# Redesigning a minibinder against Pre-mRNA-splicing factor 38

The target is Pre-mRNA-splicing factor 38: MGRPAVHQASERQFLDERGSSSRLAPNGLNPARIMEKAVVDRIVDSYFWKEQCFGLNEADIVDRVVDHVHFVGGITGASQKPTPFLCLALKLLQLAPGDDVLAEYLHFGGDKFKYLRALALFYVRLTRTPKDVYATIEPFLEDYRKLRRKGRAGTSLTYVDDFADDLLVKDRVCATSLYKLTKRDVLEDLDLLSPRVSPLGDLEDLLEEEEEEEEEEEGEGGEEEEVKRRRKKSETRSIAHPASRPTSP

The starting binder: MDIFEEFEKLLKDLKKSLSPKNYEIYRDLESMLDKAKRYKDDPERMEFYLKAAILVMKRFASPGDKRFARELLEKIDEEVSRELREENER

Predicted starting complex, target first:
Amino acid sequence: MGRPAVHQASERQFLDERGSSSRLAPNGLNPARIMEKAVVDRIVDSYFWKEQCFGLNEADIVDRVVDHVHFVGGITGASQKPTPFLCLALKLLQLAPGDDVLAEYLHFGGDKFKYLRALALFYVRLTRTPKDVYATIEPFLEDYRKLRRKGRAGTSLTYVDDFADDLLVKDRVCATSLYKLTKRDVLEDLDLLSPRVSPLGDLEDLLEEEEEEEEEEEGEGGEEEEVKRRRKKSETRSIAHPASRPTSP
Amino acid sequence: MDIFEEFEKLLKDLKKSLSPKNYEIYRDLESMLDKAKRYKDDPERMEFYLKAAILVMKRFASPGDKRFARELLEKIDEEVSRELREENER
Repeated sequence: MGRPAVHQASERQFLDERGSSSRLAPNGLNPARIMEKAVVDRIVDSYFWKEQCFGLNEADIVDRVVDHVHFVGGITGASQKPTPFLCLALKLLQLAPGDDVLAEYLHFGGDKFKYLRALALFYVRLTRTPKDVYATIEPFLEDYRKLRRKGRAGTSLTYVDDFADDLLVKDRVCATSLYKLTKRDVLEDLDLLSPRVSPLGDLEDLLEEEEEEEEEEEGEGGEEEEVKRRRKKSETRSIAHPASRPTSP
Repeated sequence: MDIFEEFEKLLKDLKKSLSPKNYEIYRDLESMLDKAKRYKDDPERMEFYLKAAILVMKRFASPGDKRFARELLEKIDEEVSRELREENER
């Protein structure tokens, strides 16, 4: 077992055989070990994991998300049942997809893929350096589309931009502890990031859509009022330079 | 153009360069291609399967095949976008 710097140890054969990133998580762990053991045990014992998560490749993740993920969330309720979202997050941690696959998840068009975007944002936050986390996640603070969230009190409404912001500011999301993110201003002082700027064009696009995604009987808070609220929130987060726009429609 | 024929060409080149321990990756890529063909009525899923398979294959490809893989990704974007426009215009 020694120190297999030259030869690929069993863990590398486990995760890095496909030549995907050999990149350790910022906490120094193999990405498959980021989640707490108790959380992993709940996931692997769950019905969804056993029925839907075996033998998946990176393309299969898309199918499972489109067909089965109708909310973000972690482990909820008295039964402590993991969400399909969290189960697929564990599968992604095992697959260890590279940046080019994650970019496709993030930018793949169509409203049916908004939970795939949320899943990819979560994965990036867990596995990438602070510089890459800010650079990758911040463009999506302008994505105002609605998400459902499963919590202790049942299902509630959230948004892609709120979910992305939670990943940047909270210490725990979806039953998973997040490593302490280097403050953005420190990275700016090191010239690793540019100051944030908000692109104005995205707000107008968001004012015009969203109703088809709200066919569930969630409370209705007025689409235009909520988009205005999210625009105000985005404006208080700083202005991002438009040249780094991440979108592909 | 026939995106599937170009994909199969890349797979054949990849197979020649893989070590025996990596043959599982080749079989996974064949499975991805087959699944993409089953999504002919869902161009967004079909596009993704092809792109994901090419991205996986690119990681193991020679430098020349990596360039060809990038060109094929661009062709897939063009082809699927054209098909979506044609369906919407009907």

All structures and binding changes here are computed predictions, not lab measurements.

## Step 1: leucine 55 to valine, arginine 59 to glutamate

If these two replacements are made, the binder is predicted to bind worse. In its third helix, Leu55 rests against the target's Asp100, Val101 and Glu104, and Arg59 touches the target's Ser20. The variant has no reliable pose, and either the shorter side chain or the reversed charge could be responsible.

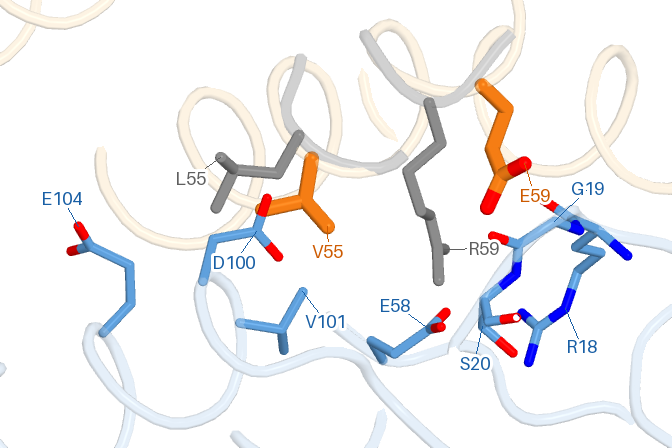
Leucine 55 to valine and arginine 59 to glutamate, overlaid on the earlier pose near target Ser20, Asp100 and Glu104, with old side chains gray, new ones orange and target residues blue. Only one of the repeated predictions is pictured each time, with dashes for its possible hydrogen bonds; the discussion ignores those that don't recur across predictions.

## Step 2: leucine 55 to lysine

With lysine at binder position 55, the predicted outlook is negative. A positive charge might seem suited to the target's Asp100 and Glu104, yet no dependable pose emerges. Perhaps lysine fits poorly beside the target's nonpolar Val101. The starting design remains the baseline.

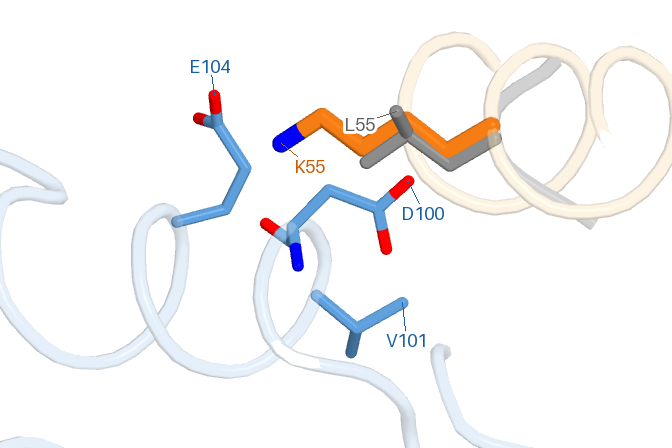
Leucine 55 to lysine, overlaid on the earlier pose beside target Asp100, Val101 and Glu104.

## Step 3: tyrosine 39 to phenylalanine, tyrosine 49 to tryptophan

If both tyrosines are replaced, the computed verdict is impaired binding. The binder's Tyr39, in helix 2, hydrogen-bonds to the target's Asp63, while Tyr49, in helix 3, bonds to both Asp60 and Asp63. Removing both hydroxyls may explain why the variant's placement becomes uncertain.

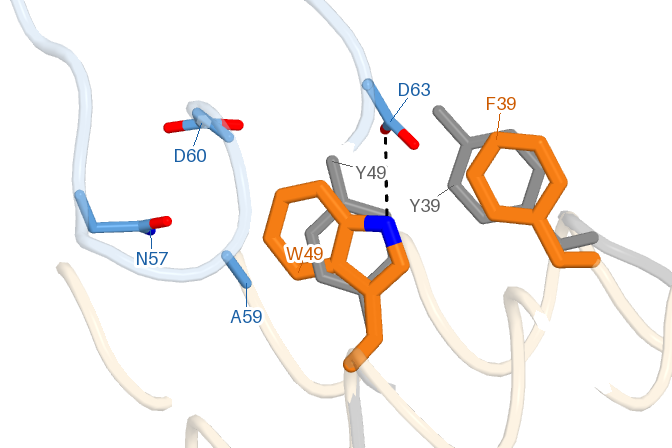
Tyrosine 39 to phenylalanine and tyrosine 49 to tryptophan, near target Ala59, Asp60 and Asp63.

## Step 4: alanine 52 to valine

Valine at 52 gives higher predicted affinity than the baseline. Alanine touches only the target's Ala59, whereas valine also reaches Glu58, probably filling spare room. The binder's Val56 now meets that glutamate too, although Glu47 loses the target's Phe108. This becomes the baseline.

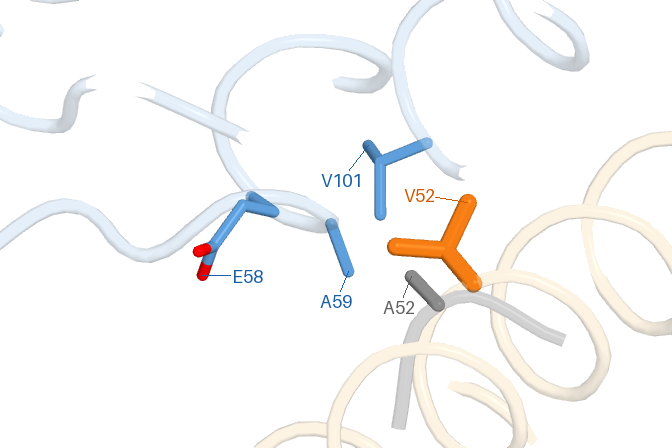
Alanine 52 to valine, with target Glu58, Ala59 and Val101.

## Step 5: lysine 58 to isoleucine, valine 80 to phenylalanine

Given these replacements, the variant is expected to roughly equal the baseline. The binder's Lys58 only grazes the target's Asp100, and Val80, in helix 4, leans on the target's Phe108. Neither new residue holds a contact, which suggests both positions are peripheral. Neither is kept.

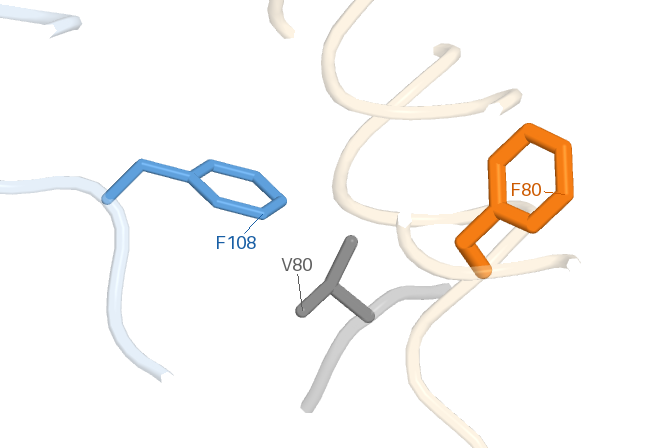
Valine 80 to phenylalanine, near target Phe108.

## Step 6: phenylalanine 48 to proline, valine 52 to threonine

If this pair goes in, the binder is predicted to bind far worse. Its Phe48 nestles among the target's Val62, Glu104, Tyr105, Phe108, Phe113 and Leu116. Proline gives up that bulk and tends to break helices, while threonine makes position 52 more polar. Either could contribute to the lack of a credible pose.

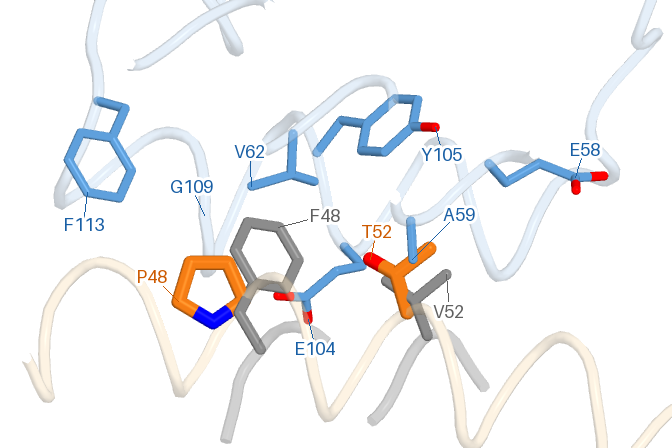
Phenylalanine 48 to proline and valine 52 to threonine, near target Ala59, Val62, Tyr105 and Phe113.

## Step 7: lysine 35 to glutamate, glutamate 44 to methionine

For this combination, the predicted outlook is positive. At the start of helix 3, Met44 trades a salt bridge with the target's Lys112 for nonpolar packing against Phe108 and Phe113, a plausible benefit. Binder position 35 loses its bridges to the target's Asp60 and Asp63 and now puts a like charge near Asp63, but it also ends a repulsion with Arg64. The effects cannot be separated, and both replacements join the baseline.

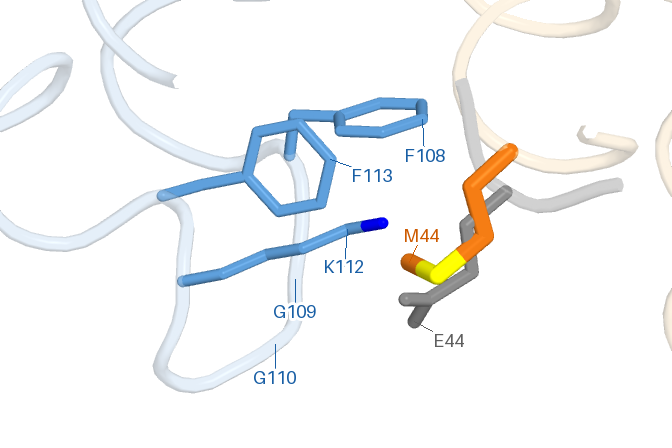
Glutamate 44 to methionine, with target Phe108, Lys112 and Phe113.

## Step 8: phenylalanine 48 to leucine

If leucine is introduced at 48, the computed verdict is improvement. It keeps the target's Val62, Glu104 and Phe108, gains Phe113, and lets go of Ala59, Tyr105 and Leu116. The binder shifts, and its Glu24 and Asp28 lose their salt bridges to the target's Arg18. A smaller hydrophobic side chain may let the helix seat more comfortably. Leucine stays.

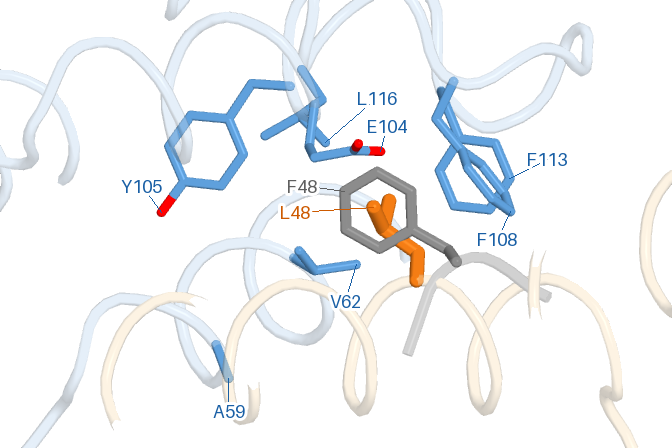
Phenylalanine 48 to leucine, among target Val62, Glu104, Phe108 and Phe113.

## Step 9: arginine 38 to glutamate, tyrosine 39 to lysine

This variant's predicted affinity is higher than the baseline's. The binder's Lys39 forms a salt bridge with the target's Asp63 where tyrosine offered a hydrogen bond, a natural match for this acidic surface. Position 38 has no lasting contact either way. The pose also shifts, pairing binder Arg59 with target Glu58, so the gain may have several sources. Both replacements are carried forward.

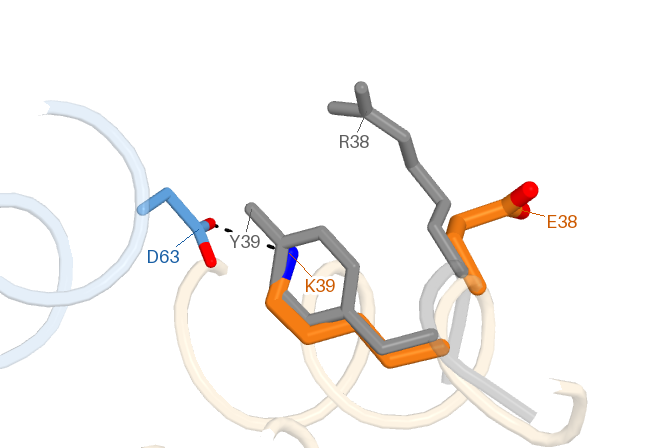
Arginine 38 to glutamate and tyrosine 39 to lysine, with target Asp63.

## Step 10: aspartate 42 to alanine, valine 56 to isoleucine

Given these two changes, the variant is expected to fall far short of the baseline. The binder's Asp42, in the loop before helix 3, pairs with the target's Lys112, and Val56 sits against the target's Glu58. Alanine cannot form that bridge, and isoleucine may crowd its neighbor, but no trustworthy pose is available to tell which matters.

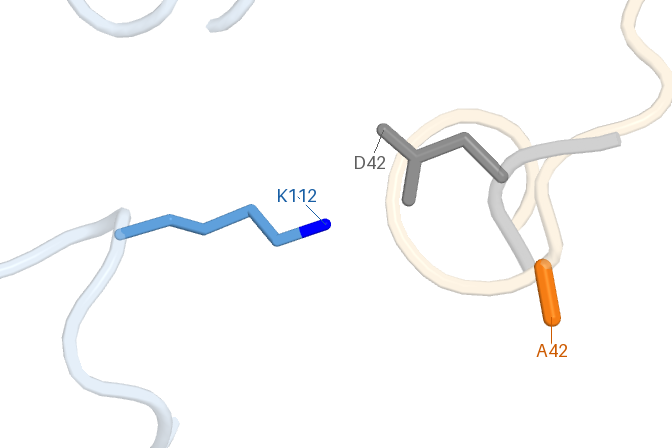
Aspartate 42 to alanine, overlaid on the earlier pose near target Lys112.

## Step 11: glutamate 47 to asparagine, phenylalanine 60 to tyrosine

If both are made, the binder is predicted to bind better. Asn47 brushes the target's Phe108 much as glutamate does, and the binder's Tyr60 just reaches the target's Arg18, where phenylalanine has no steady partner. Such faint contacts do not explain the gain. The pair enters the baseline.

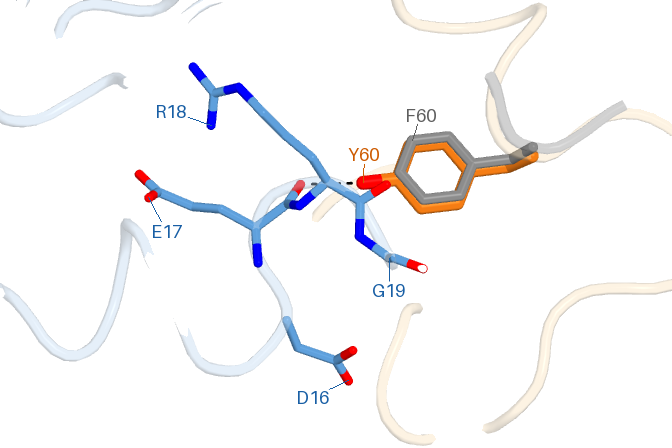
Phenylalanine 60 to tyrosine, near target Glu17, Arg18 and Gly19.

## Step 12: glutamate 35 to asparagine

With asparagine at 35, the predicted outlook is neutral. It removes the like charge near the target's Asp63 and only skims Asp60, so that repulsion seems to cost little. Glutamate stays.

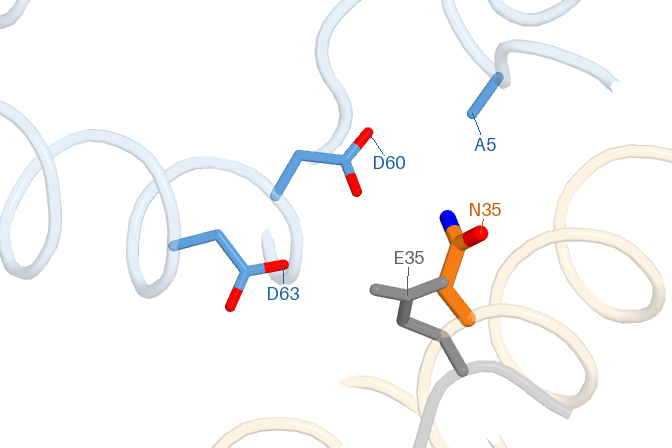
Glutamate 35 to asparagine, near target Asp60 and Asp63.

## Step 13: methionine 44 to leucine

If leucine is introduced at 44, the computed verdict is essentially no change. Both side chains lie against the target's Phe108 and Phe113, suggesting that these rings accept either greasy shape. The baseline keeps methionine.

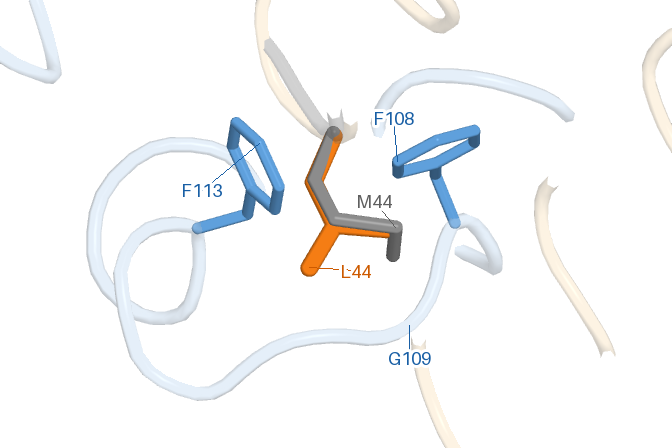
Methionine 44 to leucine, against target Phe108 and Phe113.

## Step 14: aspartate 42 to glutamate, arginine 45 to glutamine

This variant's predicted affinity is far lower than the baseline's. Despite keeping the charge, the binder's Glu42 fails to hold the target's Lys112. Neutral Gln45 loses arginine's salt bridges to the target's Asp63 and Asp67 and merely grazes Val66 and Phe113. The binder shifts, probably because these anchors are gone.

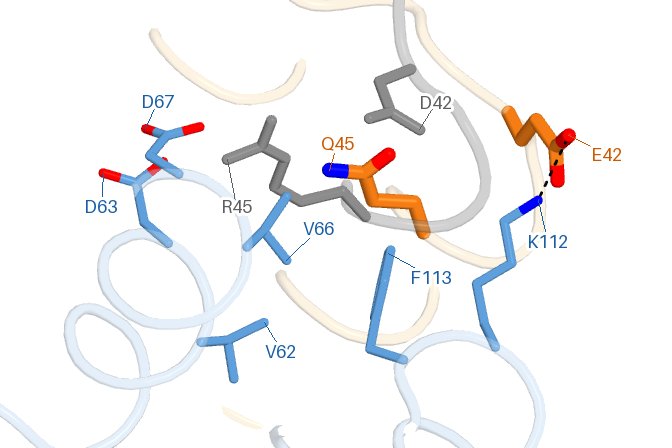
Aspartate 42 to glutamate and arginine 45 to glutamine, near target Asp63, Asp67 and Lys112.

## Step 15: glutamate 71 to lysine

Given lysine at 71, the variant is expected to about match the baseline. This position in the binder's fourth helix makes no steady target contact with either charge, which likely explains the indifference. The replacement is dropped.

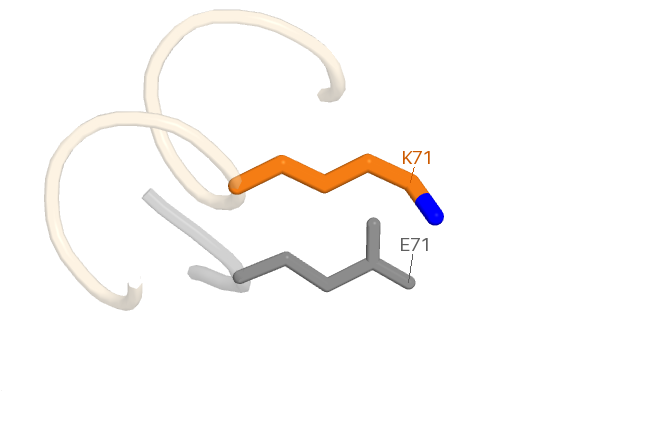
Glutamate 71 to lysine, with no target residue close enough to draw.

## Step 16: methionine 32 to tyrosine, leucine 55 to asparagine

If these replacements are made, the binder is predicted to bind about equally well. Tyr32 loosens methionine's contact with the target's Asn57 and brushes Ala59. Asn55 gives up the target's Val101 but keeps Asp100 and hydrogen-bonds to Glu104. Position 55 can evidently be polar here, perhaps because the new bond offsets lost packing. The baseline is unchanged.

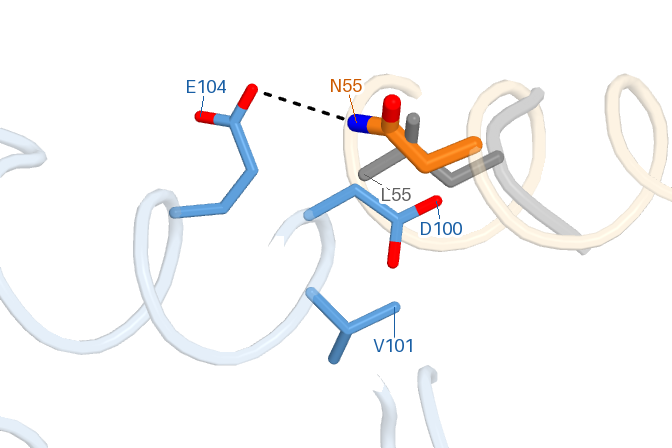
Leucine 55 to asparagine, with target Asp100, Val101 and Glu104.

## Step 17: methionine 44 to tryptophan, arginine 45 to histidine

For this pair, the predicted outlook is negative. Trp44 keeps the target's Phe108 and Phe113 and adds a hydrogen bond to the backbone of Gly109. His45, however, swaps the bridges to the target's Asp63 and Asp67 for a hydrogen bond to Asp63, and binder Arg59 loses its bridge to target Asp100. Weaker charge pairing is a likely cause, though tryptophan is not tested alone.

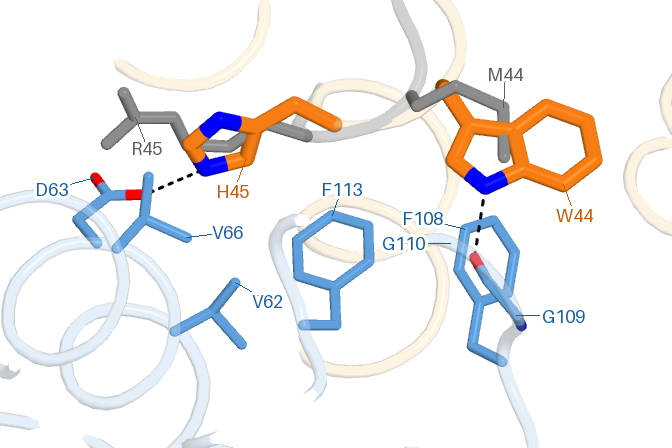
Methionine 44 to tryptophan and arginine 45 to histidine, near target Asp63, Phe108, Gly109 and Phe113.

## Step 18: arginine 45 to valine, tyrosine 49 to phenylalanine

If both are introduced, the computed verdict is severe impairment. Valine cannot pair with the target's Asp63 and Asp67, and phenylalanine lacks the hydroxyl that bonds to the target's Asp60. These aspartates may be left without enough polar partners, and no convincing pose results.

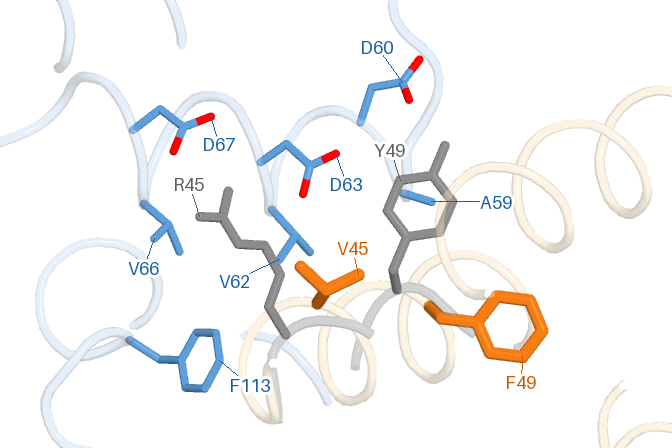
Arginine 45 to valine and tyrosine 49 to phenylalanine, overlaid on the earlier pose near target Asp60, Asp63 and Asp67.

## The final design

The best design is the baseline from step 11, carrying Glu35, Glu38, Lys39, Met44, Asn47, Leu48, Val52 and Tyr60. It is predicted to bind far better than the starting design, with a confidently modelled interface.

Its sequence: MDIFEEFEKLLKDLKKSLSPKNYEIYRDLESMLDEAKEKKDDPMRMNLYLKVAILVMKRYASPGDKRFARELLEKIDEEVSRELREENER

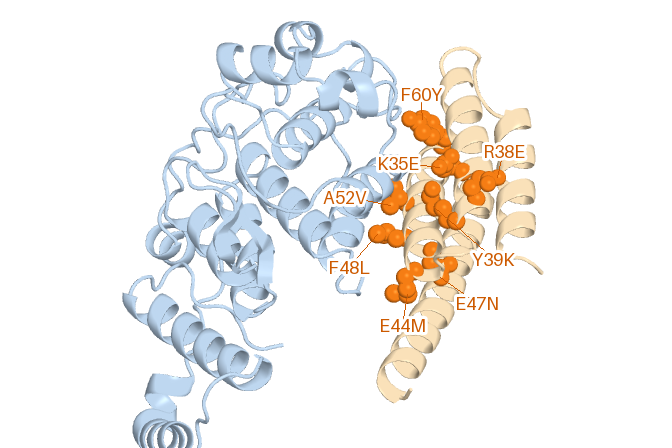
The final complex, with the target pale blue, the binder pale orange and the side chains that differ from the start as orange spheres.

## What this target wants

The predictions favor a binder whose third helix presents moderately sized nonpolar side chains. That means methionine or leucine at 44 against the target's Phe108 and Phe113, leucine at 48 between those rings and Val62, and valine at 52 over the target's Glu58 and Ala59. The choices at 48 and 52 have the clearest support, since each improves predicted binding on its own.

Around this core, they favor complementary polar groups: binder Lys39 and Arg45 for the target's Asp63, with Arg45 also reaching Asp67, binder Tyr49 for the target's Asp60, and binder Asp42 for the target's Lys112. Every variant that replaces Asp42, Arg45 or Tyr49 fares worse, although each carries a second replacement.

The predictions argue against disturbing those anchors, against lysine at 55 and, less directly, against proline at 48. Binder positions 58, 71 and 80 appear tolerant, as does 35 between glutamate and asparagine.